Substitutions in a nanobody designed against a thioredoxin family protein

The target is a thioredoxin family protein from an Actinomycetes bacterium.

Target sequence: MRIELLYWDGCPSHPEALALLEDVMRSLEIDEPVSVVEVTSDADAHRLAFPGSPTIRVDGHDVDPIGSNGRPALTCRIYRTPEGKISPVPSRRQVEEALR

Starting nanobody, numbered sequentially along the chain: QVQLQESGGGLVQAGGSLRLSCAASERTFSKYSVGWFRQAPGREREFLAQISGFTGTPYYAESVKDRTTISRDNAKNTVYLEMNNLNADDTGIYFCAAKETTTGTRASFFDYWGQGTQVTVSS

Here is the predicted structure of the unmutated complex.
């Protein structure tokens, strides 16, 4: 299982996303390493197909595939809660389902 | 390449404490997650504790979490392991190890290893 967090330093929410990811992994008893990758240029954003910060991938698959369809860019990403509200990080459920 | 050196081992009385140091080469050690392992004769290497390079979050093996503390001094490129209330089962070689990822506690996840320091607990 390959777990990655990609982020751009221009957006402040990747610490919250990493904390969520680690907490979910602990609750699921997943003992795997997480690679934390900083995306610093538009060229790297395109090379990594980076849709915005933060991005979580499990075995190369985005935890929110529909929200990952945008043009690669150094930008802040928008997620939605189960209630439909805007969030700077994925929902706990999205992370849990990706780790199954 | 990161070179790691443990120190602080030796003979300790049962009920006593140890404080081990893991000093690193001059690279940016602060970005590495650092773990401590130990190996008793005839046993597999056992995870004790890890401190994340990204968040500074400590993780402890359940068997030792109540008496163990891992900490980091980035200015000195050093990670410390303190363990209290030692007993004979704590005797072994203590290793520090480093990796560039966070989480994950198996020895195979760590790329850089110290030579180890012997800790012997007497009754």
């Amino acid at each position: 299982m390959r777990i990655e967090l990609l982020y751009w330093d221009g957006c402040p929410s990747h610490p919250e996303a990493l904390a969520l990811l680690e907490d979910v992994m602990r609750s699921l008893e997943i003992d795997e390493p997480v690679s934390v990758v900083e995306v610093t240029s538009d060229a790297d954003a395109h090379r990594l197909a980076f849709p915005g910060s933060p991005t979580i991938r499990v075995d190369g698959h985005d935890v929110d595939p529909i929200g990952s369809n945008g043009r690669p860019a150094l930008t802040c990403r928008i997620y939605r809660t189960p209630e439909g509200k805007i969030s700077p990080v994925p929902s706990r459920r999205q992370v849990e389902e990706a780790l199954r | 390449q990161v070179q790691l050196q443990e120190s602080g081992g030796g003979l300790v009385q049962a009920g006593g404490s140890l404080r081990l140091s893991c000093a690193a080469s001059e690279r940016t050690f602060s970005k590495y997650s650092v773990g401590w392992f130990r190996q008793a004769p005839g046993r597999e290497r056992e995870f004790l504790a890890q401190i994340s390079g990204f968040t500074g979050t400590p993780y402890y093996a359940e068997s030792v979490k109540d008496r163990t503390t891992i900490s980091r001094d980035n200015a000195k490129n050093t990670v410390y392991l303190e363990m209290n209330n030692l007993n004979a089962d704590d005797t072994g070689i203590y290793f520090c190890a480093a990796k560039e990822t966070t989480t994950g506690t198996r020895a195979s996840f760590f790329d850089y290893w110290g030579q180890g320091t012997q800790v012997t607990v007497s009754s």

Every structure and binding outcome here is a computed prediction, and none has been measured.

The first variant makes the substitution R106->Y in CDR3 of the starting design, which serves as the initial template. The arginine only brushes target D31 and E32. Predicted affinity after R106->Y stands below that of the template. The tyrosine keeps just a glancing contact with D31. Removing a positive charge near these acidic residues probably costs an attraction that does not need close contact. The template keeps R106.

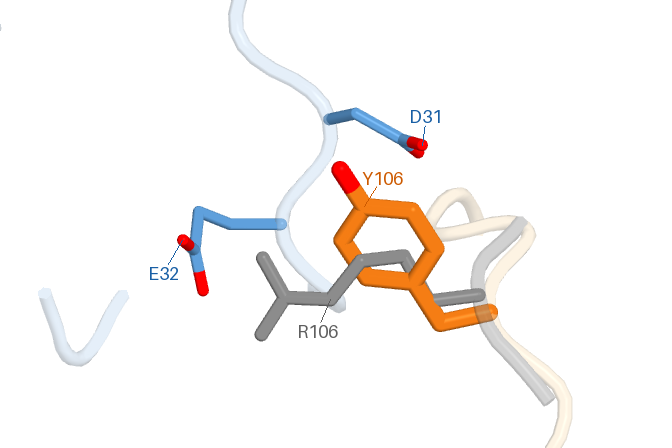
R106->Y beside target D31 and E32, with the old side chain in gray, the new one in orange and the target's residues in blue. The close-ups each come from a single predicted structure, whose polar contacts are dashed; the text goes by what most predictions agree on, which may be fewer bonds.

F54->I/T102->W alters two loops. In CDR2, F54 rests on target V36. In CDR3, T102 hydrogen bonds to target E22, lies against target V34 and pairs with it backbone to backbone. Following F54->I/T102->W, the target is expected to be bound far worse than by the template. No reliable bound arrangement emerges. Tryptophan may be too bulky, or isoleucine a poor replacement for the ring, but the effects cannot be separated. Neither substitution is kept.

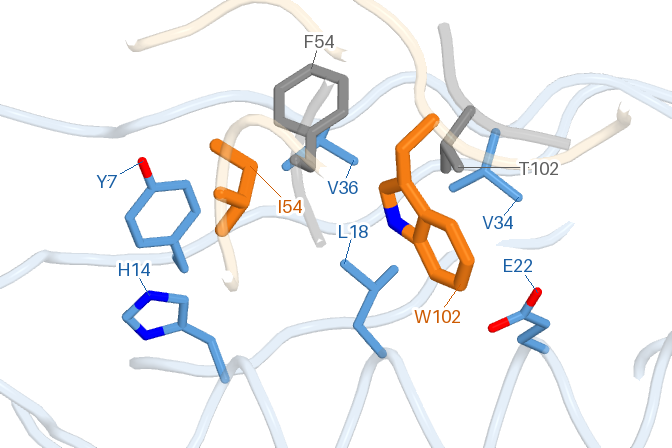
F54->I/T102->W with target Y7, H14, L18, E22, V34 and V36.

F109->L replaces a CDR3 ring that lies against target E32 and P33. Modelled in complex with the target, this variant appears to be a weaker binder than the template. Leucine reaches P33 but not E32, and binder T102 loses its packing against target V34. Binder S52 and T55 gain hydrogen bonds to target E22, apparently without compensating. A broad ring seems to cover this target loop better, and F109 stays.

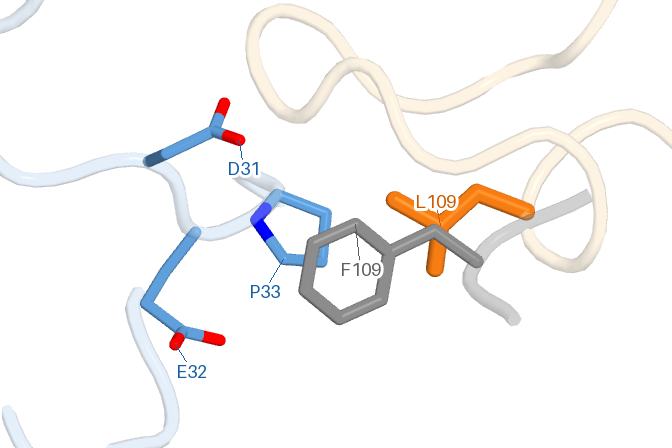
F109->L with target D31, E32 and P33.

T103->H changes a CDR3 threonine that sits against target E22 and hydrogen bonds to the target backbone at E32 and V34. Computed affinity after T103->H stands above that of the template. Histidine lies against M25 and R26 on the target helix and hydrogen bonds to R26 and the backbone of target I30. Binder Y59 trades its hydrogen bond to E22 for packing against R26. The polar ring may help by bridging the helix and the following loop. This variant becomes the template.

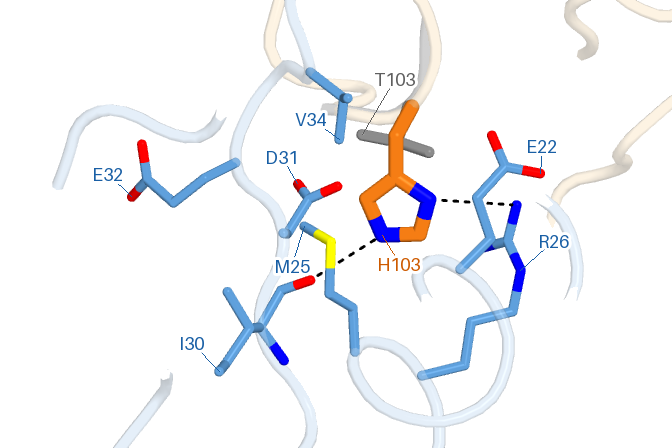
T103->H with target E22, M25, R26, I30, D31, E32 and V34.

Next door, T102->L replaces a threonine that now touches target L18 and V34, hydrogen bonds to target E22 and pairs with the V34 backbone. Following T102->L, the target is predicted to be bound better than by the template. Leucine preserves the backbone pairing and settles against L18 and E22. Binder S52 takes over hydrogen bonding to E22, and binder T55 meets target P15 and A19. The likely benefit is a better hydrophobic fit that still leaves the glutamate a polar partner. L102 joins H103 in the template.

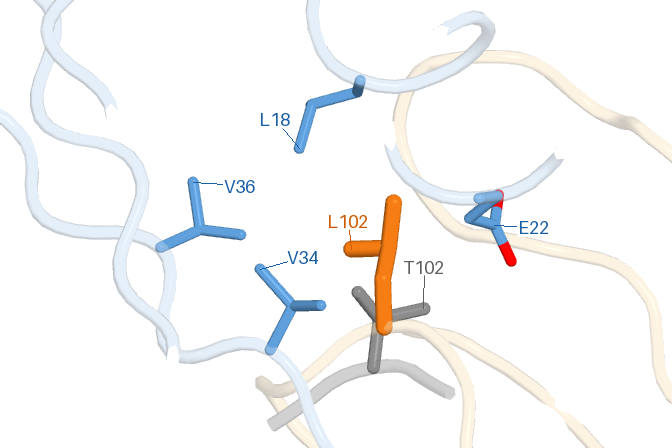
T102->L with target L18, E22, V34 and V36.

F54->M changes the CDR2 phenylalanine, which in this template nestles among target Y7, H14, L18 and V36. The modelled F54->M variant is seemingly a weaker binder than the template. Methionine retains Y7 and V36 but loses H14 and L18, and binder T55 lets go of target P15 and A19. New contacts from binder L102 and R106 do not offset this. A flexible chain probably spans the space between the target's strands and helix less well than a flat ring. F54 is retained.

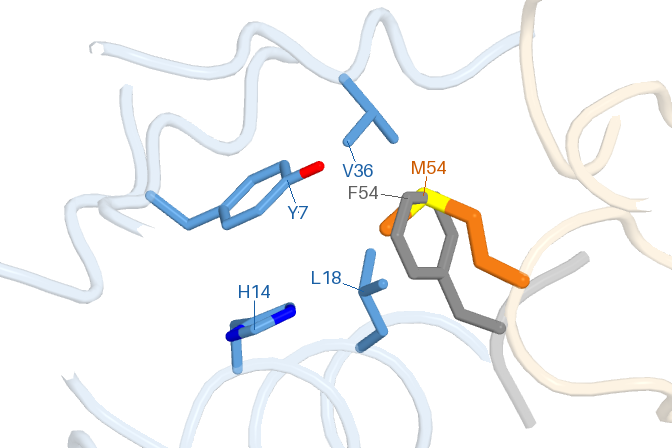
F54->M with target Y7, H14, L18 and V36.

T101->L enlarges a CDR3 residue that rests on target P33 and V34. Predicted affinity after T101->L falls far below that of the template. The binder cannot be placed with confidence, so there are no new contacts to interpret. One possibility is that leucine crowds the target and disturbs the neighbouring backbone pairing between binder L102 and V34. The template keeps T101.

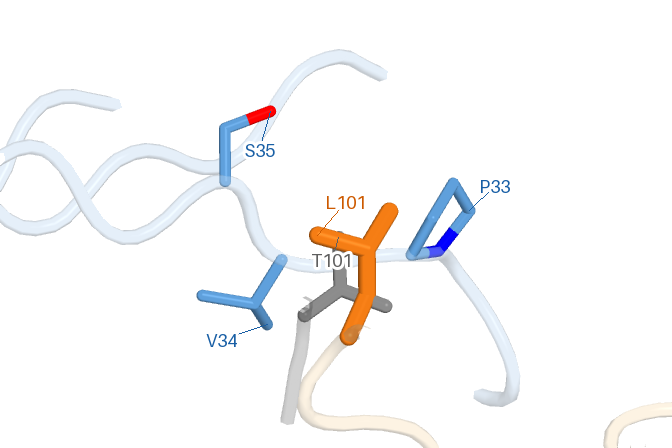
T101->L with target P33, V34 and S35.

T55->Q lengthens a CDR2 side chain that sits against P15 and A19 on the target helix. Following T55->Q, the target is expected to be held much more weakly than by the template. Glutamine only grazes target P15 and L18. Binder S52 loses its hydrogen bond to target E22, and binder Y59 and H103 stop packing against target R26, although binder L102 and T105 gain contacts. A long polar side chain seems to suit this nonpolar patch poorly and to unsettle contacts along the helix. It is not carried forward.

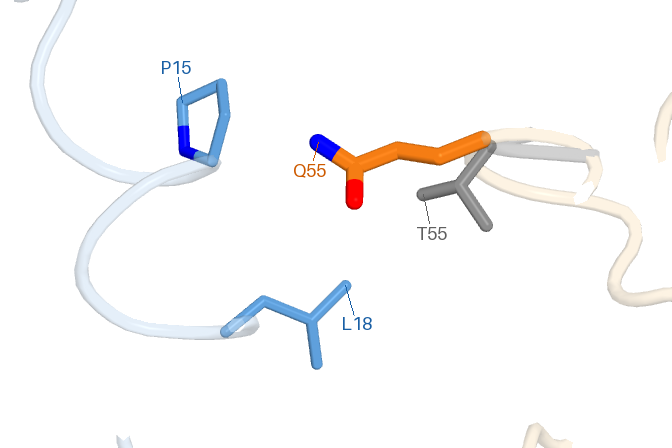
T55->Q with target P15 and L18, the earlier binder superimposed on the new pose.

Y59->M/G104->R replaces a CDR2 tyrosine that leans on target R26 and a CDR3 glycine that skims target D31, E32 and P33. Modelled with the target, the variant looks like a far weaker binder than the template. No dependable pose is found. Arginine might complement the nearby acids, but it needs much more room than glycine, and the loss of the tyrosine could also be responsible. Both substitutions are dropped.

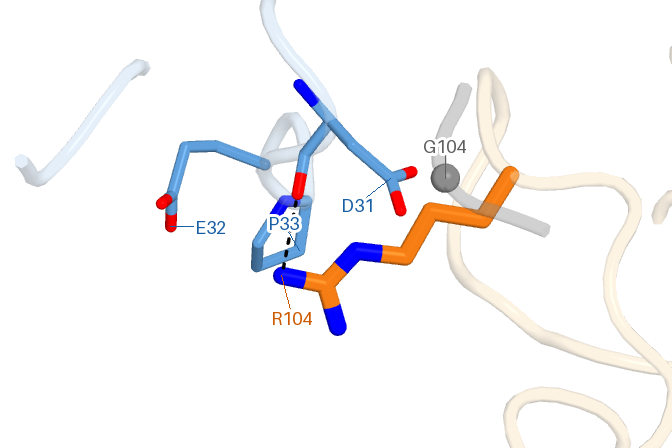
The G104->R substitution with target D31, E32 and P33.

T101->A trims the CDR3 threonine that lies on target P33 and V34. Computed affinity after T101->A stands below that of the template. Alanine makes only faint contact with target P33, V34 and S35, and binder T55 loses target P15. Together with the leucine variant, this suggests a snug site that alanine underfills and leucine overfills, with excess size the more costly. T101 remains.

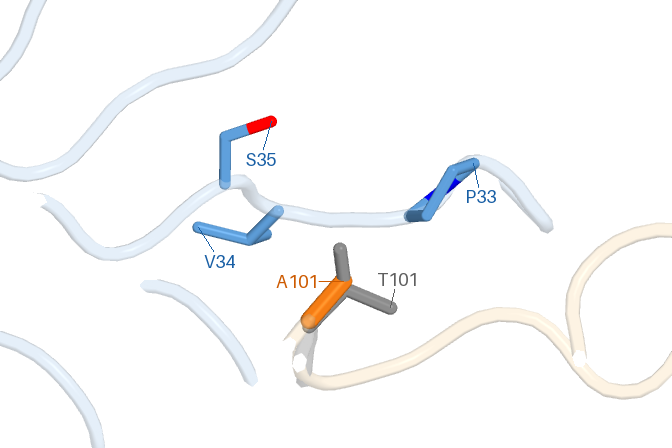
T101->A with target P33, V34 and S35.

F54->T/E100->I removes the CDR2 ring from among target Y7, H14, L18 and V36, and replaces a CDR3 glutamate that hardly reaches V36. Following these substitutions, the target is predicted to be bound far worse than by the template. The complex has no well-defined pose. Losing the ring is a plausible cause, given the methionine result, but E100->I is never tested alone and may contribute. The template is unchanged.

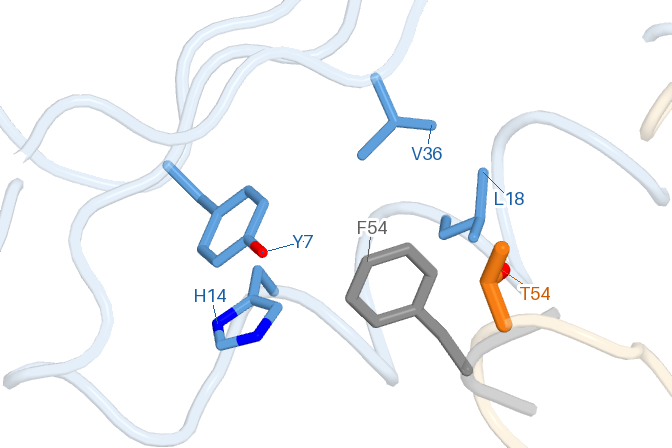
The F54->T substitution with target Y7, H14, L18 and V36.

H103->S shrinks the CDR3 histidine, which lies against target E22, M25 and R26 and hydrogen bonds to the backbone of target I30. In the modelled complex, H103->S seems to bind about as well as the template. Serine gives up the helix packing and bonds to the backbone of target E32. Binder T55 and T57 gain hydrogen bonds to E22, and the backbone of binder G104 gains one to target D31. These polar contacts may balance the lost packing, so a ring does not appear essential here. With no clear gain, the template keeps H103.

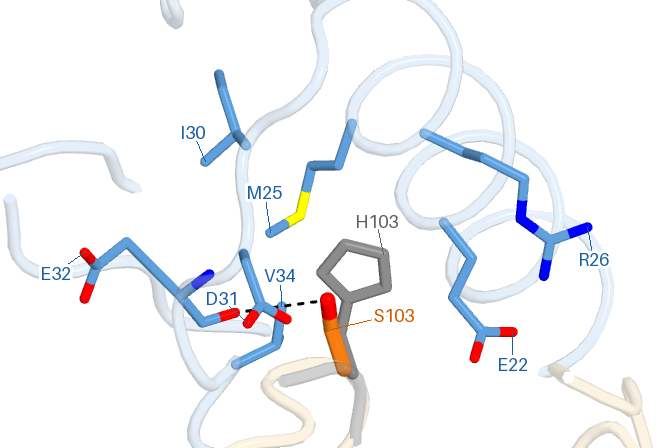
H103->S with target E22, M25, R26, I30, D31, E32 and V34.

G104->Y adds an aromatic side chain where CDR3 passes lightly over target D31, E32 and P33. Expected affinity after G104->Y stands far below that of the template. No trustworthy pose results, as with the variant containing G104->R, but here the glycine change is isolated. The loop probably lacks room for a large side chain or needs a backbone shape that favors glycine. G104 stays.

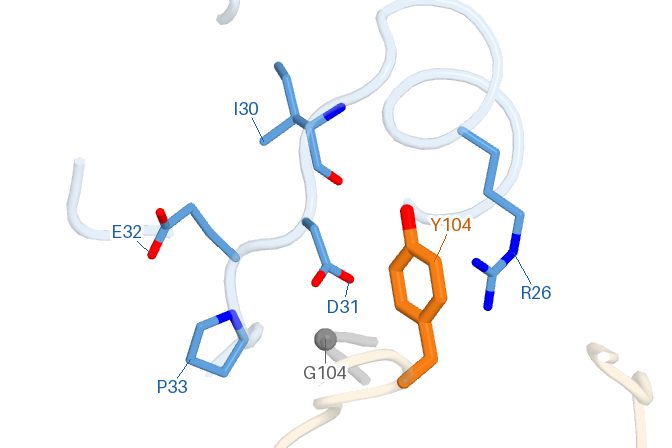
G104->Y superimposed on the earlier design's pose, with target R26, I30, D31, E32 and P33.

F54->V/T55->S shortens adjacent CDR2 residues. F54 contacts target Y7, H14, L18 and V36, while T55 contacts target P15 and A19. Following F54->V/T55->S, the target is predicted to be bound much less well than by the template. The binding geometry is too uncertain to read contacts from. Both changes remove nonpolar surface, which may leave CDR2 too little to grip with, though their shares are unknown. Neither is adopted.

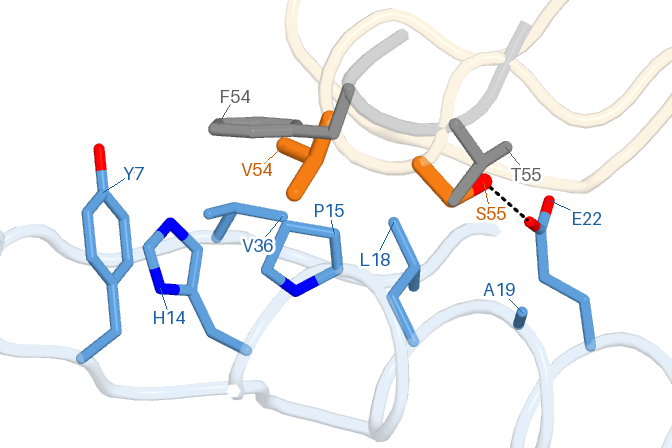
F54->V/T55->S with target Y7, H14, P15, L18, A19, E22 and V36.

T55->L puts a larger, hydrophobic residue at the CDR2 position that touches target P15 and A19. Modelled with the target, this variant is seemingly a weaker binder than the template. Leucine keeps those contacts and adds target L18, and binder L102 reaches target V36, but binder S52 loses its hydrogen bond to target E22. That bond also disappears with glutamine, suggesting that longer side chains here displace CDR2 at a cost that extra packing does not repay. The template keeps T55.

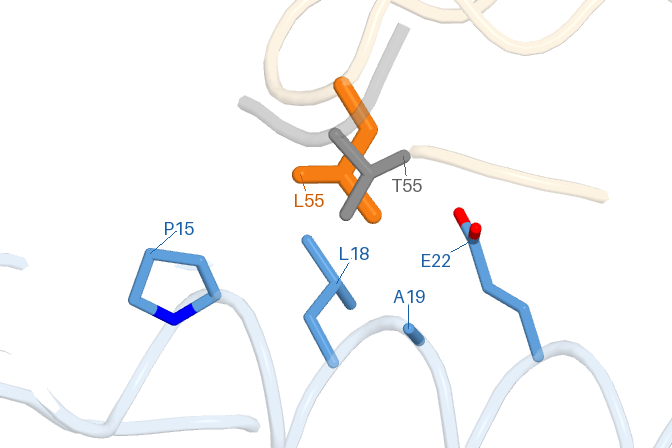
T55->L with target P15, L18, A19 and E22.

T57->I/F109->Y changes a CDR2 threonine with no consistent target contact and the CDR3 phenylalanine that now rests on target P33. Predicted affinity after T57->I/F109->Y stands above that of the template. Isoleucine meets target A19, while tyrosine stays on P33 and adds a hydrogen bond to the backbone of target D31. Binder H103 also comes against D31. Added hydrophobic cover on the helix and a hydroxyl anchoring the ring are both plausible benefits, and no variant separates them. Both substitutions are carried forward.

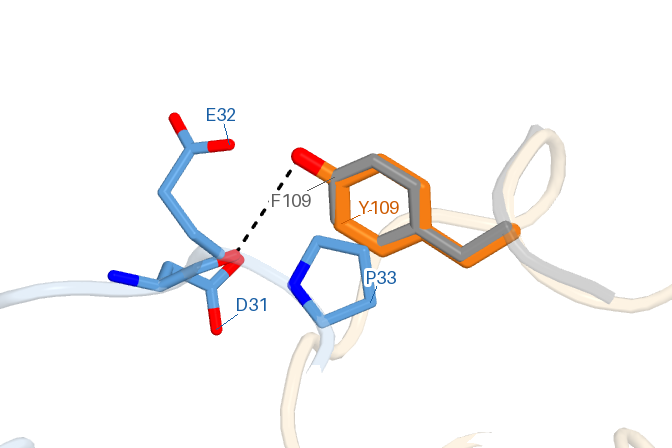
The F109->Y substitution with target D31, E32 and P33.

The best design overall carries T57->I/T102->L/T103->H/F109->Y. It is predicted to bind far better than the starting nanobody, and its interface is modelled with confidence.

Final sequence: QVQLQESGGGLVQAGGSLRLSCAASERTFSKYSVGWFRQAPGREREFLAQISGFTGIPYYAESVKDRTTISRDNAKNTVYLEMNNLNADDTGIYFCAAKETLHGTRASYFDYWGQGTQVTVSS

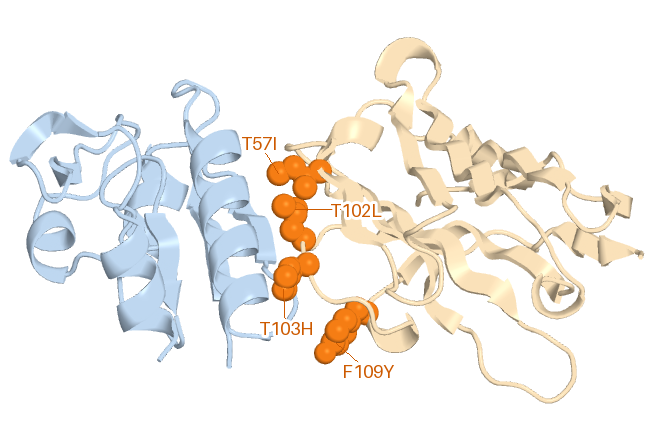
The whole final complex, with the target in pale blue, the binder in pale orange and the side chains that differ from the start as orange spheres.

The predictions favor a binder whose CDR2 covers the nonpolar face of the target helix. Binder position 54 does best with phenylalanine among target Y7, H14, L18 and V36, and position 55 with a compact threonine against target P15, L18 and A19. Binder I57 extends this cover, although its benefit is seen only together with Y109. Around the patch, binder S52 hydrogen bonds to target E22, binder Y59 leans on target R26, and K31 in CDR1 forms a salt bridge with target E38.

In CDR3, the predictions favor threonine at 101 against target P33 and V34, and leucine at 102, which touches target L18 while pairing with the V34 backbone. Position 103 suits a polar residue that can bond to the target loop's backbone, with histidine and serine faring about equally. Binder T105 hydrogen bonds to target D31, arginine is preferred to tyrosine at 106 near that acidic loop, and 109 suits an aromatic ring over P33. The changes to avoid are removing the ring at 54 or 109, lengthening 55, enlarging or trimming 101, and putting a bulky residue in place of G104.